Substitutions in a nanobody directed at a Phaseoleae B3 domain-containing protein

The starting design is a 112-residue nanobody that sits against a surface made mostly of β-strands on its target, a B3 domain-containing protein of the At2g33720 family from Phaseoleae. All structures and binding effects described here are computed, not measured.

Target sequence: MTTMNPQNVQENLETTEQEDDSDPETLESQAGPWKIKKKLQIFDLNKRLLVLKRQAERFVLPVLEASDDEIEKGYEVDIWDVDTKTTHSLIFQKRSKSYVFTGNWNEDFCKRRDLKLYDTVGLYWDPSNKCFDFSVLEVRKDRV

Starting design: EVQLVESGGGLVQAGGSLRLSCVASGIDIENDRMAWYRQPPGNERDWVATIGLANIYYADSVKGRFTVSRDNAKNTLYLQMNSLEPEDTATYYCWDRDADIWGQGTLVTVSS

Predicted structure:
Amino acid sequence: MTTMNPQNVQENLETTEQEDDSDPETLESQAGPWKIKKKLQIFDLNKRLLVLKRQAERFVLPVLEASDDEIEKGYEVDIWDVDTKTTHSLIFQKRSKSYVFTGNWNEDFCKRRDLKLYDTVGLYWDPSNKCFDFSVLEVRKDRV
Amino acid sequence: EVQLVESGGGLVQAGGSLRLSCVASGIDIENDRMAWYRQPPGNERDWVATIGLANIYYADSVKGRFTVSRDNAKNTLYLQMNSLEPEDTATYYCWDRDADIWGQGTLVTVSS
């Protein structure tokens, strides 16, 4: 059983210390239309898609006409799947240290698109259509 | 075989009201993102309103005067237009974004 991920990340913090002075531009260098890119982890493959607090504050919260209370209770948003050209909705909700897209995530995305571990998905707000666009940006080859 | 057909346009005095209908056949619109556009004479097609699953959006020029709705049992999209102004004169089109289908339009003329 190889559990090197937490130890590898934490014990390799000397790389992080050498990069302290470049980090704000890293979020903006995720440029292109897909402001939120997620390589799916095991916990993203069921009930919800995790969105980091910094991503939510930069790329989601500013475009929603929603109060903090509405976000804490769960705020429904429109999603356009650009690959299949279909309309869906998700619930955007605040958690203690992060945010999630939940609601129809399992049925309308994980199952419908057959999402797998380490697939990369993208989301961004399309101001001309006033919805979030969704795409599967990278998949494993055996899924052709 | 798949089409959207608008109706309900016509001549109306300023301050009046009209309700436009957009009836779909060959597709279901229930879970689709639908929109209304209009094309004033001699001008480009302008966005009017959009209805999604979660939210409805209006152009600033029509907010408070126009209301979009849909009746899934009749497979029909509506545009209720109140307090009409001469600047609302245009051919009105409905669009189903998911199917990428446009109607042929219905003319609305608002006279002073």

Numbering is sequential along each chain and follows no antibody scheme. In the binder's CDR2, Leu53, Ala54 and Asn55 hydrogen-bond through their backbone to target Asp78, which also forms a salt bridge with Arg33 of CDR1. Binder Trp47 and Tyr57 rest against target Lys130, while Arg97 and Asp98 of CDR3 meet target Trp80 and its neighbours.

The first variant carries Tyr57Arg, replacing the CDR2 ring that lies against target Lys130. Predicted affinity decreases sharply, and the starting design remains the incumbent, the best design so far. No reliable binding arrangement emerges, possibly because arginine places a positive charge beside the lysine.

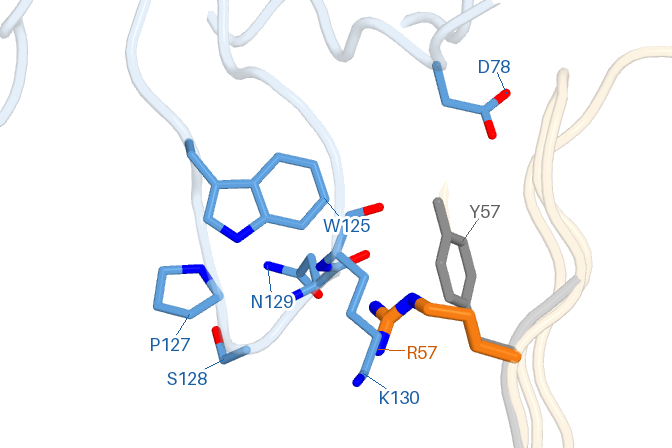
Tyr57Arg overlaid on the starting pose, with the old side chain in gray, the new one in orange and target residues, including Trp125, Asn129 and Lys130, in blue. Only one of the repeated predictions is pictured each time, with dashes for its possible hydrogen bonds; the text goes by what most predictions agree on, which may be fewer bonds.

The next variant combines Asp28Thr and Arg33Leu in CDR1. Binder Asp28 has no lasting contact with the target, whereas Arg33 pairs with target Asp78, touches Thr87 and Cys131, and hydrogen-bonds to the backbone of Asn129 and Lys130. The pair is predicted to be helpful, and both substitutions are carried forward. Thr28 stays out of contact. Leu33 still touches target Thr87 and Cys131 and adds a hydrogen bond from its backbone to Thr87, while binder Arg97 gains salt bridges with target Asp126 and Asp133. A shorter, nonpolar side chain may let CDR3 settle against these acids, although neither substitution is tested alone.

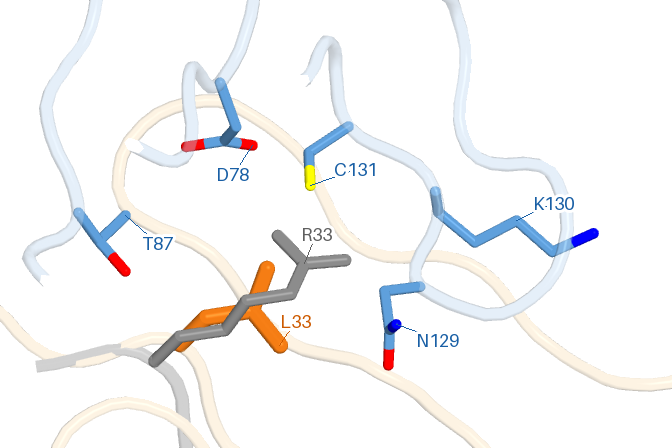
Arg33Leu with target Asp78, Thr87, Asn129, Lys130 and Cys131.

Ala54Tyr and Arg97Ile are then made together. Binder Ala54 fits against target Glu76 and Val77 and bonds through its backbone to Asp78; binder Arg97 lies against target Trp80 and Asn129 while holding its salt bridges. The combination is predicted to be very harmful and is dropped. The binder can no longer be placed with confidence. Crowding at position 54, loss of charge at 97, or both could be responsible.

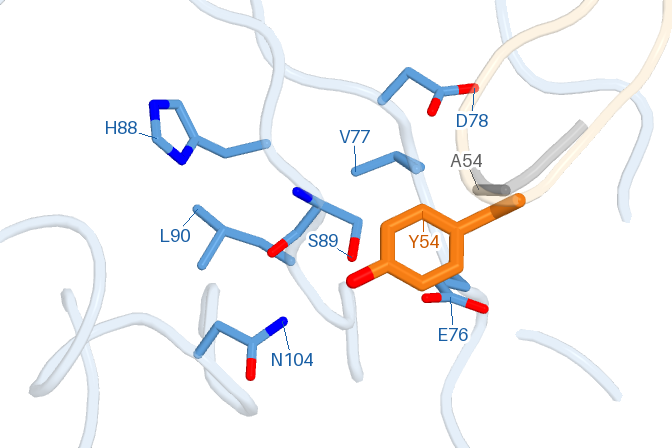
Ala54Tyr overlaid on the incumbent's pose, near target Glu76, Val77, Asp78 and His88.

Arg97Tyr changes only the CDR3 arginine that pairs with target Asp126 and Asp133. There is a large decrease in predicted affinity, so the incumbent stands. The model gives no dependable complex, suggesting that any packing a ring might offer against target Trp80 cannot replace the salt bridges.

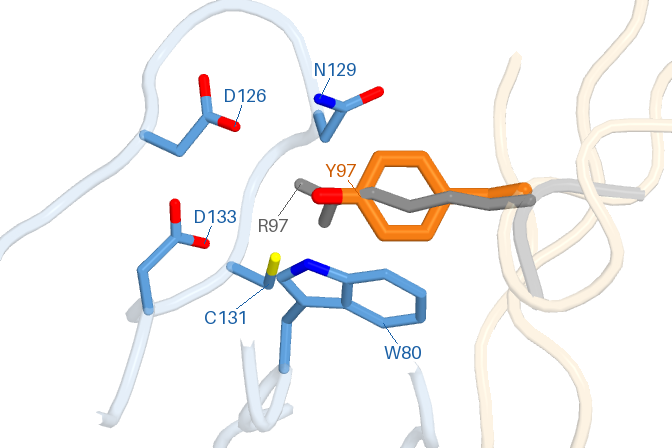
Arg97Tyr overlaid on the incumbent's pose, among target Trp80, Asp126, Asn129 and Asp133.

Asn31Pro alters a CDR1 residue that only grazes target Thr87. Predicted affinity decreases, and asparagine is kept. The proline makes no steady contact, binder Leu33 loses its hold on target Thr87, and binder Asp98 trades packing for a hydrogen bond at target Trp80. A new hydrogen bond from binder Asn55 to target Tyr75 does not compensate. Proline's restricted backbone probably reshapes the loop and displaces Leu33.

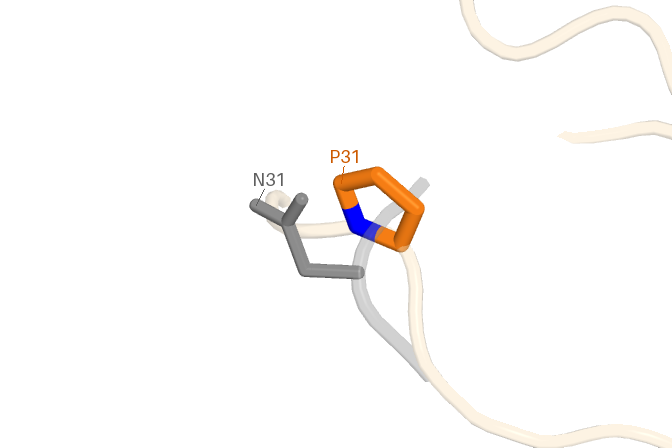
Asn31Pro, with no target residue near enough to draw.

Glu30Ser replaces a CDR1 residue that has no persistent target contact. It is predicted to be harmless but brings no clear gain, and the incumbent is unchanged. Serine also stays clear of the target, which likely explains the indifference.

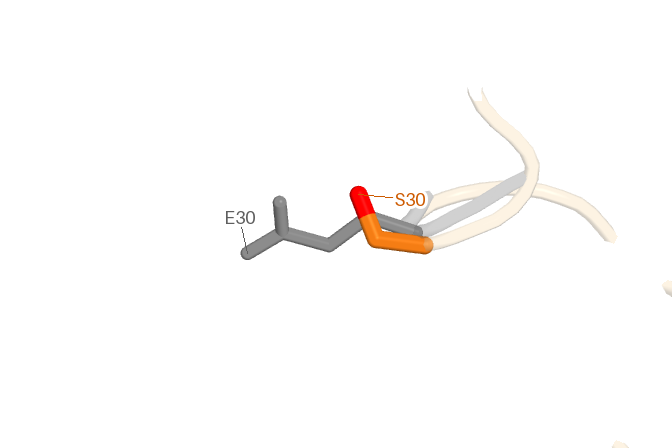
Glu30Ser, with no target residue within drawing range.

Asn55Asp falls in CDR2, where the asparagine hydrogen-bonds to the backbone of target Glu76 and, through its own backbone, to target Asp78. Predicted affinity decreases greatly, and the substitution is discarded. No trustworthy pose is found. Because aspartate is almost the same shape as asparagine, repulsion from these acidic target residues is a likely cause.

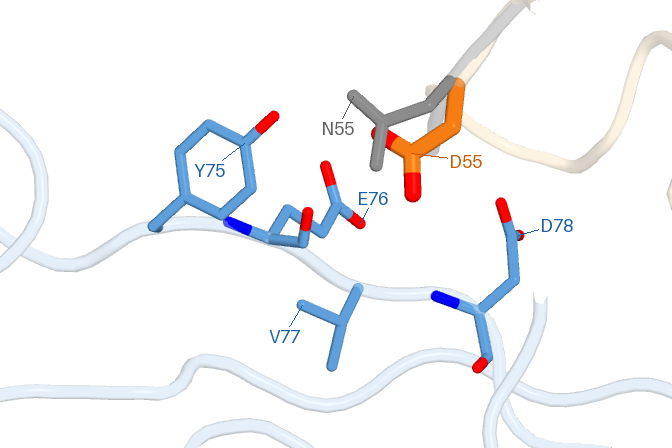
Asn55Asp overlaid on the incumbent's pose, beside target Tyr75, Glu76, Val77 and Asp78.

Tyr57Asn puts a small amide in place of the ring against target Lys130. This is predicted to be harmful, and tyrosine stays. Asn57 still touches the lysine, but binder Leu33 no longer packs against target Thr87. Taken with the arginine variant, this suggests that the broad, uncharged ring helps to seat the binder.

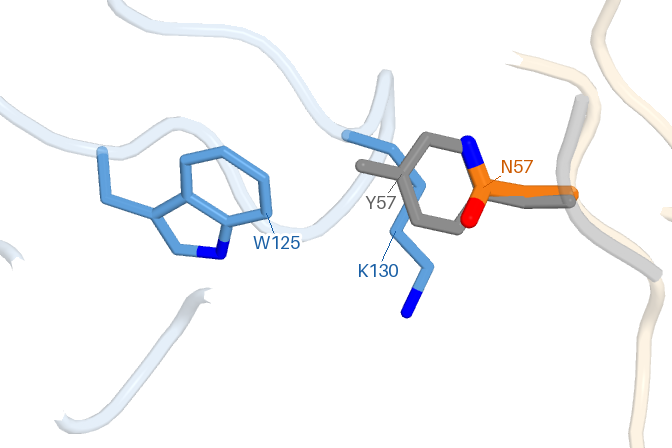
Tyr57Asn with target Trp125 and Lys130.

Arg97Gln exchanges the binder's partner for target Asp126 and Asp133 for a neutral polar residue. The variant is set aside after a steep decrease in predicted affinity. Its position on the target is uncertain; glutamine can donate hydrogen bonds, but presumably lacks the charge and reach needed here.

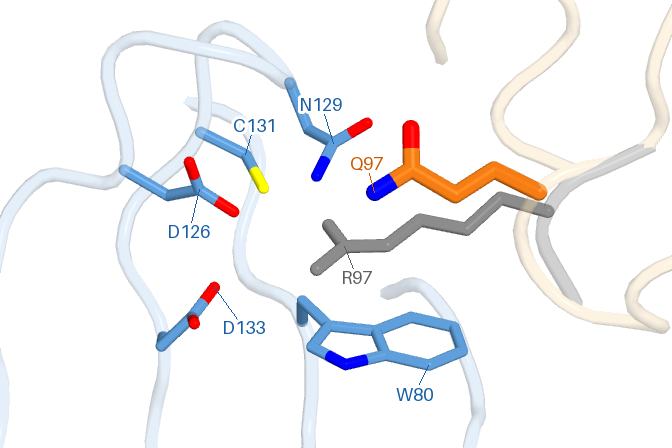
Arg97Gln overlaid on the incumbent's pose, with target Trp80, Asp126, Asn129 and Asp133.

Asp32Ser changes a CDR1 residue in marginal contact with target Thr87. Predicted affinity increases, and this variant becomes the incumbent. Serine touches that threonine just as lightly, so the contacts do not explain the gain. Removing a negative charge near an acidic surface is one possibility.

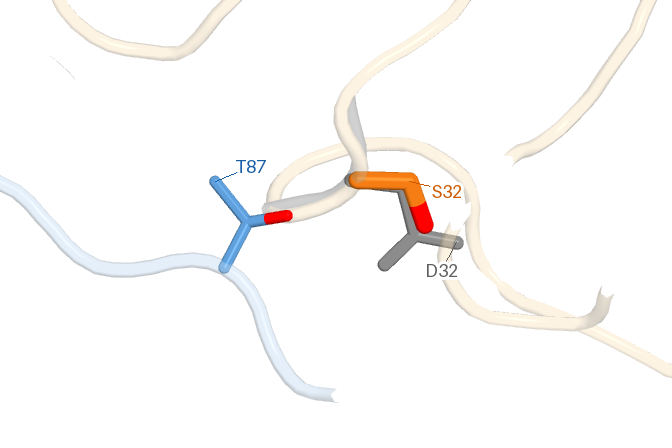
Asp32Ser beside target Thr87.

Gly52Glu and Asp98Gly come as a pair. Gly52 in CDR2 just brushes target Asp78, while Asp98 in CDR3 rests on target Thr86 and Thr87 and hydrogen-bonds to the latter's backbone and side chain. Together they are predicted to be strongly harmful, and neither is retained. No convincing complex forms in the model. Glutamate may crowd or repel target Asp78, and glycine has no side chain to bond with, but these effects cannot be separated.

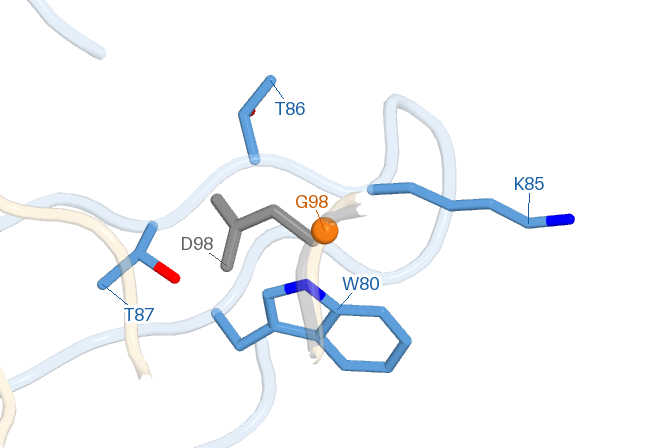
Asp98Gly overlaid on the incumbent's pose, with target Trp80, Lys85, Thr86 and Thr87.

Another variant joins Leu33Val with Asn55Pro. Binder Leu33 contacts target Thr87 and Cys131, and binder Asn55 bonds to target Glu76 and Asp78. Predicted affinity decreases severely, leaving the incumbent in place. The binding mode is unresolved. Proline lacks a backbone NH and could disrupt the hydrogen bonding of CDR2, while valine may be too short for leucine's contacts; either could account for the loss.

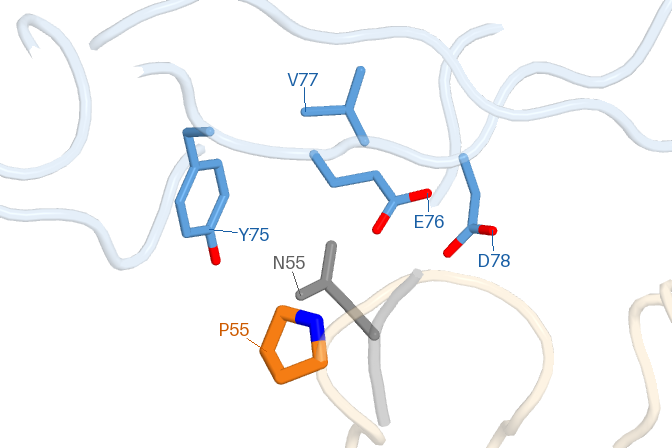
Asn55Pro overlaid on the incumbent's pose, along target Tyr75 to Asp78.

Arg97Phe places a nonpolar ring where arginine meets target Trp80, Asn129, Asp126 and Asp133. It is predicted to be highly harmful, and arginine is retained. As with every other replacement at this position, no reliable pose results, which points to the positive charge as the important feature.

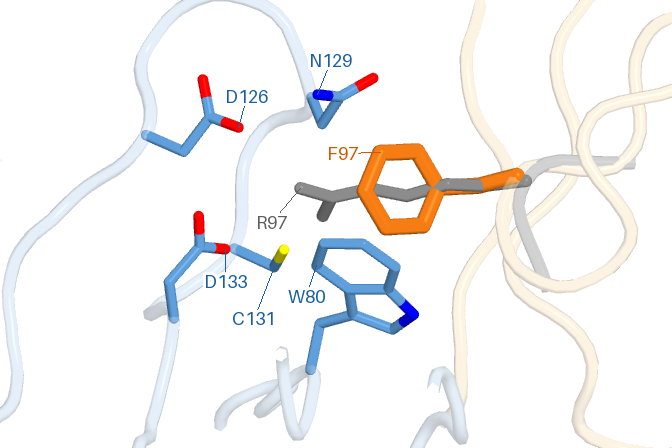
Arg97Phe overlaid on the incumbent's pose, near target Trp80, Asp126, Asn129 and Asp133.

Asn55Arg lengthens the CDR2 residue that bonds to target Glu76 and Asp78 and gives it a positive charge. The substitution is predicted to be helpful and joins the incumbent. Arg55 preserves those bonds and both lies against and hydrogen-bonds to target Tyr75, while binder Ala54 gains packing against target Asp78. The extra reach and a charge complementary to this acidic strand probably both contribute, consistent with the opposite effect of aspartate.

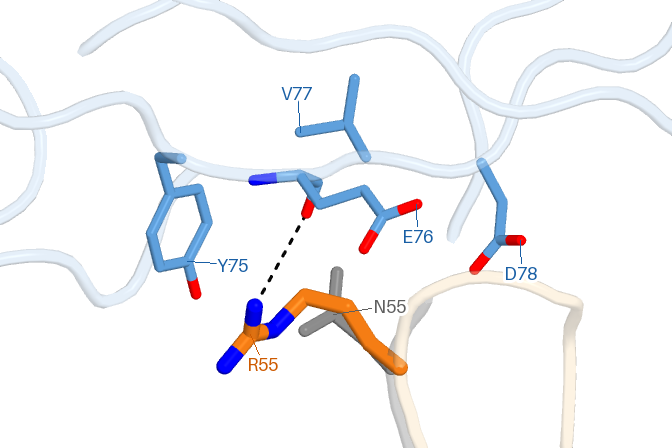
Asn55Arg with target Tyr75, Glu76, Val77 and Asp78.

Arg55His then replaces that arginine, which engages target Tyr75, Glu76 and Asp78. Predicted affinity decreases, so arginine stays. Histidine keeps the packing against target Tyr75 and the bonds to Glu76 and Asp78, but the hydrogen bond to Tyr75 disappears, as does the packing of binder Ala54 against target Asp78. A shorter, mostly neutral side chain seems to supply only part of what arginine offers.

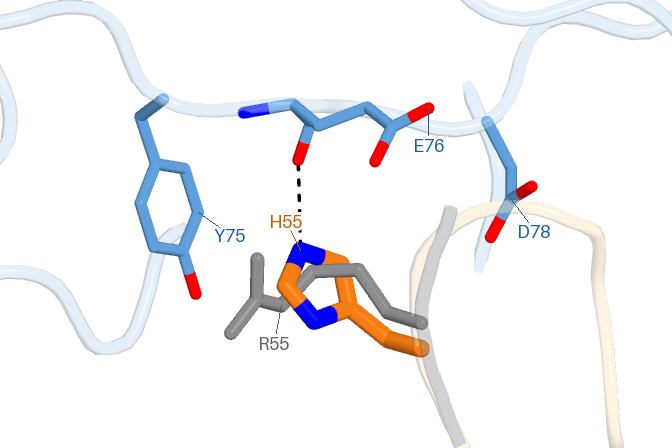
Arg55His with target Tyr75, Glu76 and Asp78.

The best design overall carries Asp28Thr, Asp32Ser, Arg33Leu and Asn55Arg. Its predicted affinity is much higher than that of the starting design, and its interface is modelled with confidence.

Final design: EVQLVESGGGLVQAGGSLRLSCVASGITIENSLMAWYRQPPGNERDWVATIGLARIYYADSVKGRFTVSRDNAKNTLYLQMNSLEPEDTATYYCWDRDADIWGQGTLVTVSS

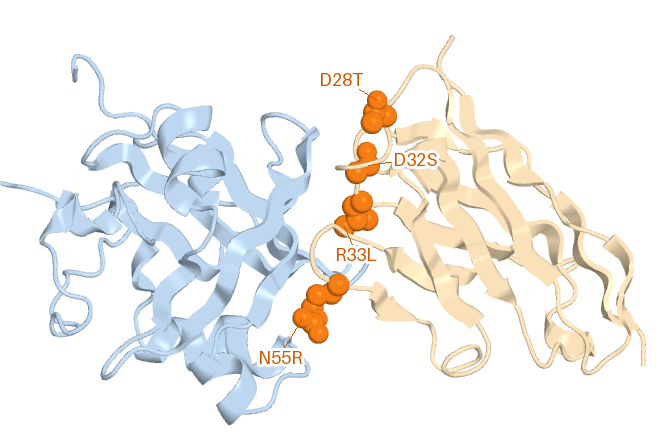
The whole final complex, with the target in pale blue, the binder in pale orange and side chains that differ from the start as orange spheres.

The predictions favor a binder that meets this target's acidic residues with well-placed arginines: one at position 97 for target Asp126 and Asp133, and one at 55 for target Tyr75 and the strand that follows it. They favor a CDR2 backbone at positions 53 to 55 that can hydrogen-bond to target Asp78, and tyrosine at 57, alongside binder Trp47, against target Lys130. Serine is preferred to aspartate at binder position 32. Leucine at 33, small residues at 52 and 54, and aspartate at 98 also belong to the favored interface, though the evidence for them comes only from paired substitutions. The changes to avoid in the binder, according to the predictions, are an uncharged residue at 97, a negative charge at 55, arginine or asparagine at 57, and proline at 31 and probably at 55.